Designing a minibinder against a Streptomyces MazG-like family protein

Target sequence: MTLTTPDSWPVIARLVAWLDANNGRTPQEITLRLLKLSEETGEVAQAWIGTLGQNPRKGTTHTREDVVDELCDVIVTAMVAMTSITDTPGDAFARKLAQIAELRLGNTDPAAEFAATATP

Starting binder sequence: SLSPEQQFWLAAAEEYHPRLIKQLARIARVQYKIAKQLADMSSDPGAADQVRTLKFALDRIEEAAKNNDFETFKKYLRYFLENL

Predicted complex (target, then binder):
């Protein structure tokens, strides 16, 4: 059971410190950081549609790697926004993830639980 | 009517702030590109008409953002969203 990735929160904290040094952390600046999520989630949709290849003139314009790249941008943008709003973004995320896991995975097989919640 | 996210975008435009309307213009451009991609996949002639209307509004949104014309920006952002 080894999930070895560098802890991202210290890197995000340095990015937010750089943003704050350049732009401040006014309510307007926090609004901008939140609005960037709207842009990034739209780019995920663009990339996904682009993998489907159903445009008769253009064909396939994006790869699944592009979709993953856009999802990375969403994740970073969300972490920057959280760090702009709370001094303890890592704790907030860990508590929320534990809450979701308990709700969905607590007394059931994760595979069975995922299948039960994946119905449209 | 407008989604909660679209309502947030309009509320941000009401702050009359140059950086906010430039970010909102980028959001509008992304929404336009999504609509264009979907229209390219559709045989519905109304989808092409929608894209043309959205492009008209988007051009005015982007010009207003460059010029910090907050009233024009707001007007065309609302029009864009109503046709999205």
């Amino acid at each position: 059971m080894t999930l070895t990735t560098p802890d991202s929160w210290p890197v995000i904290a340095r990015l937010v410190a750089w943003l704050d040094a350049n732009n401040g952390r006014t309510p307007q600046e926090i609004t901008l950081r939140l609005l960037k999520l709207s842009e990034e989630t739209g780019e995920v949709a663009q990339a996904w549609i682009g993998t489907l290849g159903q445009n008769p003139r253009k064909g396939t314009t994006h790869t699944r790697e592009d979709v993953v790249d856009e999802l990375c941008d969403v994740i970073v943008t969300a972490m920057v926004a959280m760090t702009s709003i709370t001094d303890t973004p890592g704790d907030a995320f860990a508590r929320k993830l534990a809450q979701i896991a308990e709700l969905r995975l607590g007394n059931t097989d994760p595979a069975a639980e995922f299948a039960a919640t994946a119905t449209p | 009517s407008l989604s909660p996210e679209q309502q947030f975008w309009l509320a941000a435009a009401e702050e009359y702030h140059p950086r906010l309307i430039k970010q909102l213009a980028r959001i509008a451009r992304v929404q336009y590109k999504i609509a264009k991609q979907l229209a390219d996949m559709s045989s519905d002639p109304g989808a092409a008409d929608q894209v043309r209307t959205l492009k008209f509004a988007l051009d005015r949104i982007e010009e207003a953002a460059k010029n910090n014309d907050f009233e024009t920006f707001k007007k065309y952002l609302r029009y864009f969203l109503e046709n999205l």

The site on this MazG-like protein is mostly helical, running from Asn23 to Gly50 and on into a loop at Gln54 to Pro56. It mixes nonpolar residues, such as Leu32 and Leu35, with polar ones, such as Ser38 and Glu39. The 84-residue binder faces it with helices 1 and 2 and the loop between them. All structures and outcomes here come from computational prediction, and none has been confirmed by experiment. Each candidate makes one or more replacements in the running best and is compared with it.

1. Problem: What does Q23M do in binder helix 2? Solution: Predicted binding is stronger, and Q23M is carried forward. Gln23 lies against target Leu32 and Leu35 and hydrogen-bonds to Glu39. Methionine gives up that bond, keeps both leucines and reaches target Lys36. A flexible nonpolar chain plausibly suits this leucine patch better than an amide.

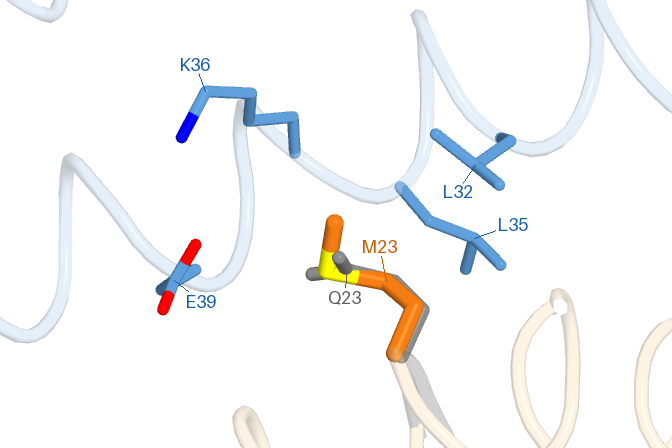
Q23M, with the old side chain in gray, the new one in orange, and target Leu32, Leu35, Lys36 and Glu39 in blue. Here and below, any dashes link polar atoms that lie close in one sampled model; some don't hold up in repeat predictions, and the text doesn't count them.

2. Problem: How do H17Y in the loop and L20Y in helix 2 fare together? Solution: The pair outperforms in silico and joins the running best. Tyr17 rests on target Gln28, as histidine does. Tyr20 keeps leucine's contacts with target Gln28, Thr31 and Leu32 and adds a hydrogen bond to Thr31. That bond may help, but this candidate cannot divide the credit.

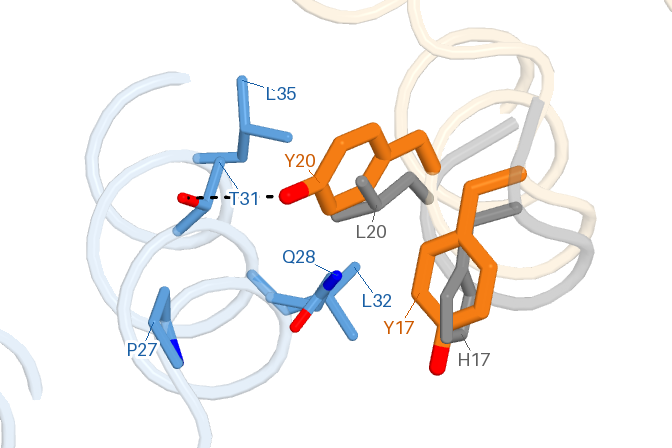
H17Y and L20Y beside target Gln28, Thr31 and Leu32.

3. Problem: What follows from Q37V, farther along helix 2? Solution: Predicted binding is much weaker, so Gln37 stays. Glutamine touches target Gln46 and Ile49 and hydrogen-bonds to the Gln46 backbone. Valine retains only Ile49, suggesting that this position needs reach and a polar tip.

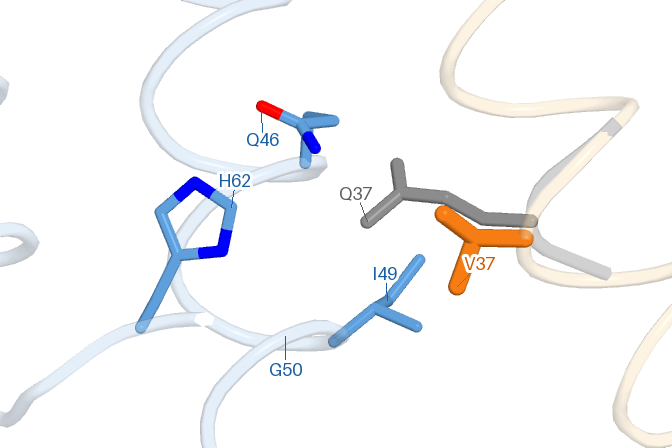
Q37V near target Gln46, Ile49 and Gly50.

4. Problem: What happens with I34V and D40E, both in helix 2? Solution: Predicted binding is about the same, and neither is kept. The smaller Val34 loses target Gly42 but still meets Gln46. Glu40 preserves aspartate's salt bridge to target Arg57 and adds a hydrogen bond to Asn55. The effects could be small or could cancel.

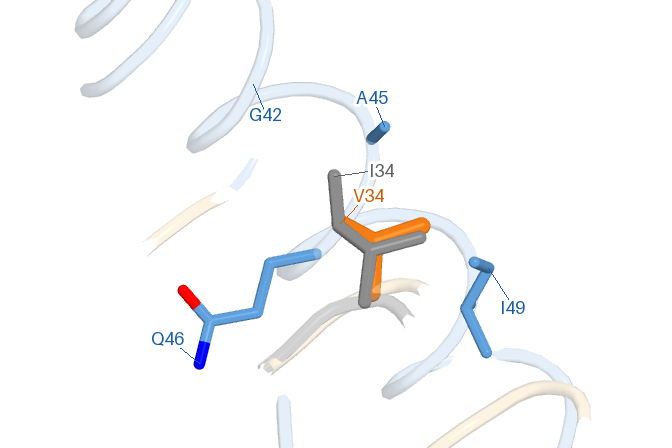
I34V among target Gly42, Ala45, Gln46 and Ile49.

5. Problem: What does I34V do alone? Solution: The predicted effect is neutral, and the running best keeps Ile34. Contact with target Gly42 again disappears while Gln46 remains, so isoleucine's extra carbon appears to matter little.

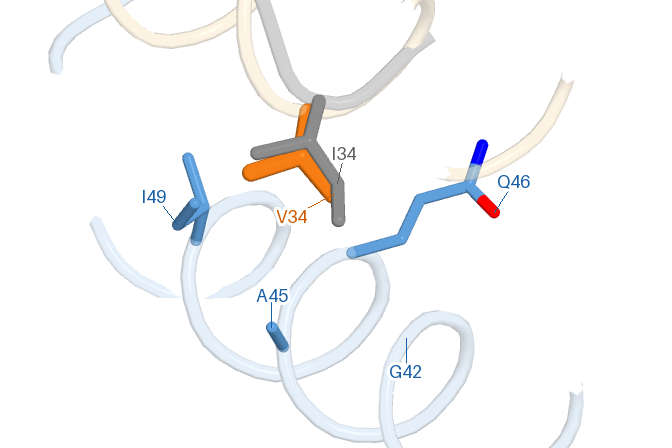
I34V facing target Gly42 and Gln46.

6. Problem: How about K66E in helix 3 with E82R in helix 4? Solution: The candidate is level in silico and is set aside. Neither position holds a lasting contact with the target before or after its charge reversal. New contacts appear elsewhere, including a hydrogen bond from binder Tyr17 to target Glu29, without evident benefit.

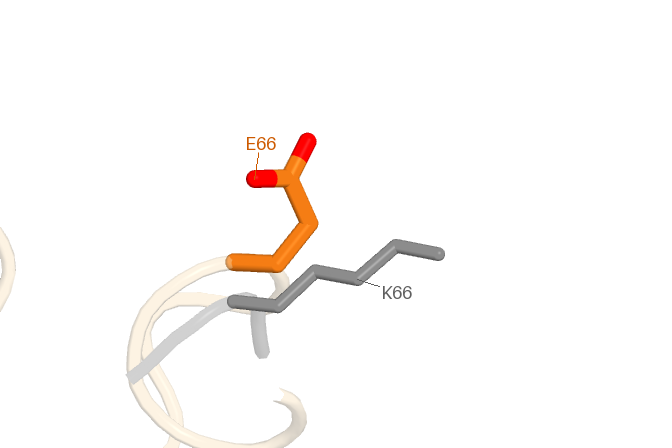
K66E, with no target residue close enough to draw.

7. Problem: What is the effect of E5S in helix 1? Solution: The candidate is less likely to bind, by the model, so Glu5 remains. Glutamate hydrogen-bonds to target Ser38, whereas serine makes no consistent contact. Serine can form such bonds too, but is probably too short to span this gap.

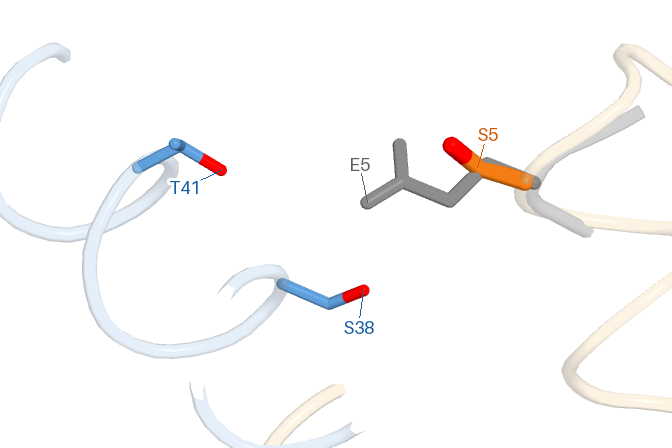
E5S near target Ser38 and Thr41.

8. Problem: What comes of combining Q31G and I34V in helix 2? Solution: The pair underperforms in silico and is dropped. Binder position 31 has no persistent target contact either way. Val34 loses target Gly42, and binder Phe8 loses target Leu34. Since I34V alone is neutral, suspicion falls on glycine, whose flexibility may destabilize the helix.

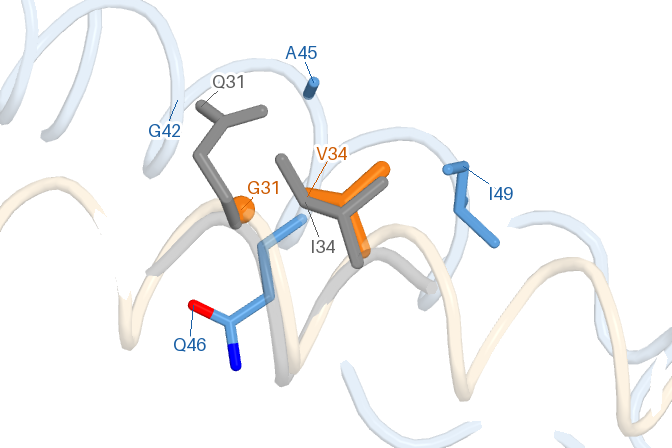
Q31G and I34V, with target Gly42, Ala45, Gln46 and Ile49.

9. Problem: What does Y16D do in the binder's loop? Solution: The predicted effect is positive, and Asp16 enters the running best. Neither tyrosine nor aspartate stays in touch with the target, so the contacts do not explain the gain.

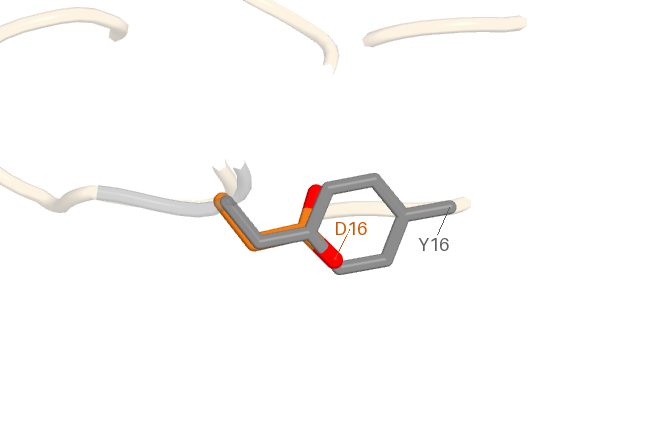
Y16D, with no target residue near enough to appear.

10. Problem: How does Y20W fare in helix 2? Solution: Predicted binding is far weaker, and Tyr20 is retained. Tryptophan still meets target Gln28, Thr31 and Leu32, but trades the Thr31 hydrogen bond for one to the Gln28 backbone. Binder Phe8 and Arg19 also lose target Leu34 and Leu32, respectively. Although other contacts form, the bulkier ring may disturb the fit.

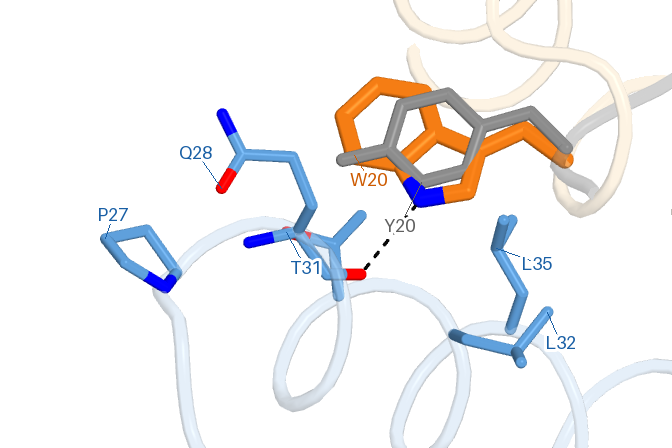
Y20W against target Gln28, Thr31 and Leu32.

11. Problem: What happens when E5R in helix 1 accompanies R26L in helix 2? Solution: The predicted effect is strongly negative, and both are discarded. Arg5 only grazes target Ser38, losing glutamate's hydrogen bond. Leu26 removes a like-charge encounter with target Lys36, but also arginine's packing and salt bridge with target Glu39. Either lost interaction could contribute.

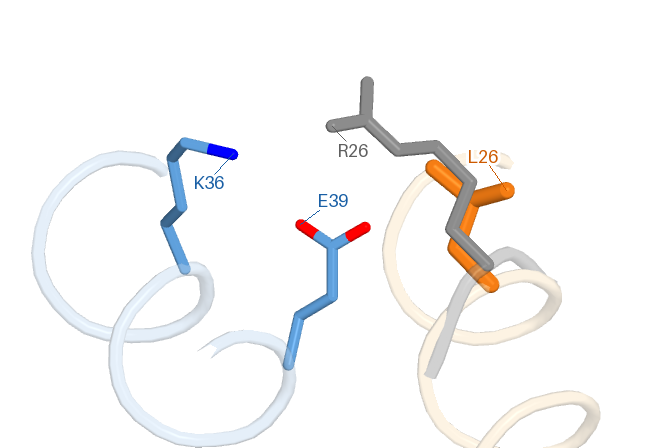
R26L beside target Lys36 and Glu39.

12. Problem: What does D40E do on its own? Solution: Predicted binding is essentially unchanged, so Asp40 stays. In this running best, aspartate just brushes target Asn55 and Pro56. Glutamate gains a hydrogen bond to Asn55 and a salt bridge to target Lys58. Such polar pairings may offer little over contact with water.

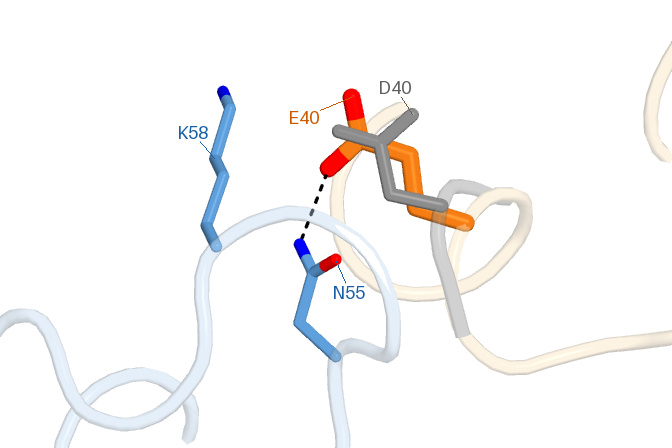
D40E near target Asn55 and Lys58.

13. Problem: What about F8N in helix 1 with M41D in helix 2? Solution: The candidate is much less likely to bind, by the model, and is not kept. Phe8 covers target Thr31, Leu34 and Leu35, and asparagine holds none of them. Asp41 keeps methionine's contact with target Gln54 and adds a hydrogen bond to the Asn55 backbone. Lost aromatic packing is a plausible cause, though neither replacement is tested alone.

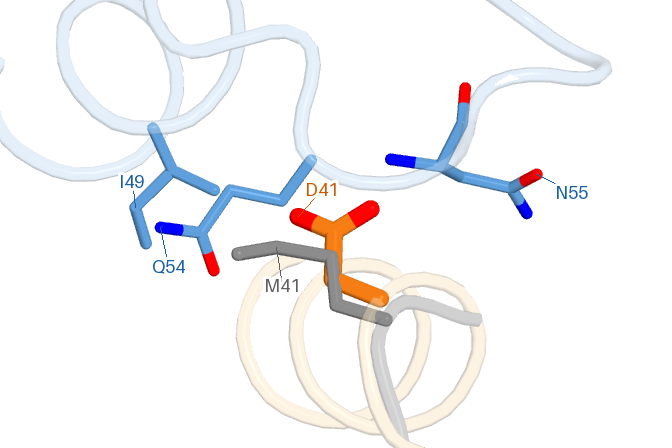
M41D with target Ile49, Gln54 and Asn55.

14. Problem: What happens when Y17H restores the loop's original histidine? Solution: It underperforms in silico, so Tyr17 remains. Both rings rest on target Gln28, leaving the difference unexplained by contacts. The reversal does indicate that tyrosine here contributes in its own right.

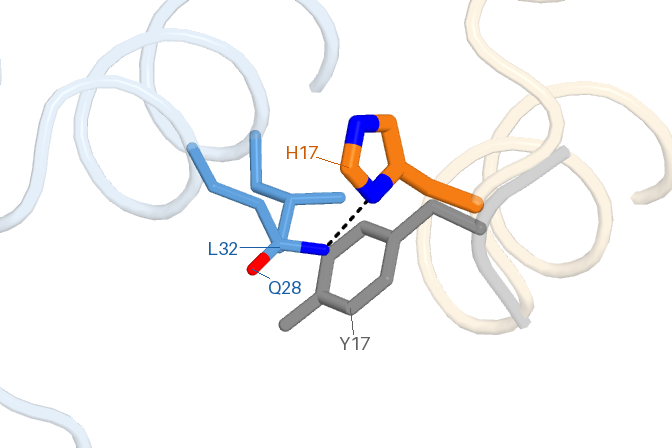
Y17H beside target Gln28 and Leu32.

15. Problem: How do Y17D in the loop and Y20L in helix 2 fare? Solution: Predicted binding is much weaker, and both tyrosines stay. Asp17 scarcely reaches target Gln28. Leu20 still touches target Thr31 and Leu32, but loses Gln28 and the Thr31 hydrogen bond. Stripping both rings from around Gln28 may account for the drop.

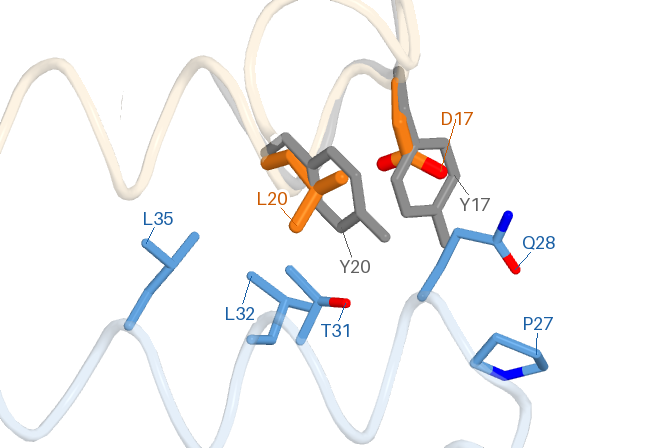
Y17D and Y20L near target Gln28, Thr31 and Leu32.

16. Problem: What does I27D do midway along helix 2? Solution: It underperforms by a wide margin in silico and is rejected. Ile27 nestles against target Leu35, Ser38 and Glu39, while aspartate offers only a hydrogen bond to the Glu39 backbone. Losing nonpolar packing and placing an acid beside a glutamate are both likely to be costly.

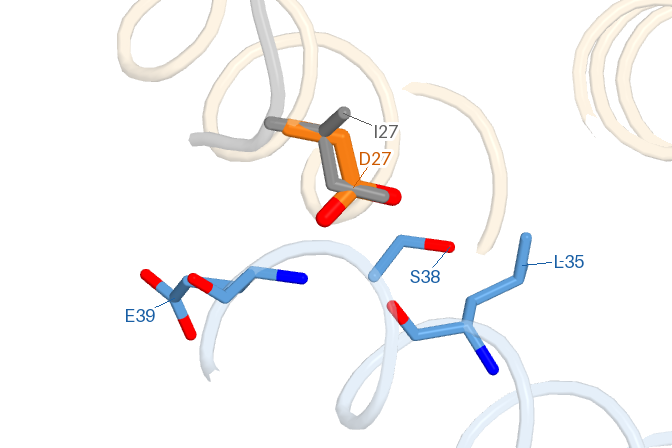
I27D among target Leu35, Ser38 and Glu39.

17. Problem: What results from Y20N and I34T in helix 2? Solution: The predicted effect is negative, and the running best stands. Asn20 touches target Leu35 in place of Gln28, Thr31 and Leu32, and lacks the Thr31 hydrogen bond. Ile34 here sits against target Gly42 and Ala45, whereas threonine only skims the surface. Poorer packing at either position could be responsible.

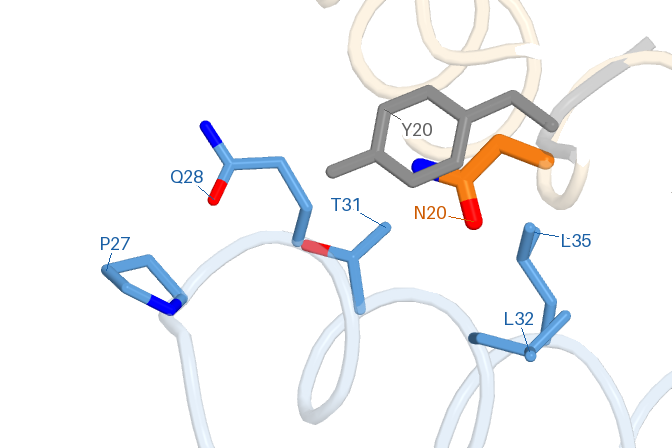
Y20N with target Gln28, Thr31, Leu32 and Leu35.

The best design overall is candidate 9, which carries Y16D, H17Y, L20Y and Q23M. Its predicted binding is far stronger than that of the starting design, and its interface is modelled with confidence.

Final binder sequence: SLSPEQQFWLAAAEEDYPRYIKMLARIARVQYKIAKQLADMSSDPGAADQVRTLKFALDRIEEAAKNNDFETFKKYLRYFLENL

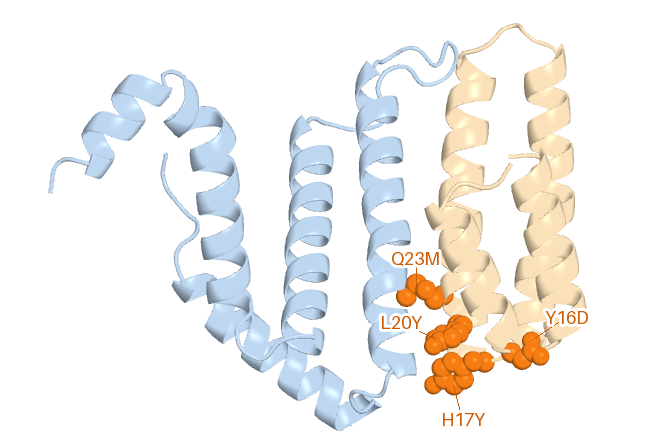
The final complex, with the target in pale blue, the binder in pale orange and the replaced side chains as orange spheres.

For this target, the predictions favor nonpolar cover over the patch around Leu35, supplied by binder Phe8, Met23 and Ile27, though the evidence for Phe8 comes from a paired replacement. They also favor tyrosines at binder positions 17 and 20, both against target Gln28, with the latter hydrogen-bonded to Thr31. Long polar side chains suit the flanks: binder Glu5 reaches target Ser38, and binder Gln37 reaches the backbone of target Gln46. The salt bridge from binder Arg26 to target Glu39 may also be worth keeping, and aspartate is preferred to tyrosine at binder position 16 for reasons that remain unclear.

In the binder, the predictions argue against tryptophan at 20, aspartate at 27, short side chains at 5 and 37, and probably glycine at 31. Valine at 34 and glutamate at 40 are tolerated, but bring no predicted gain.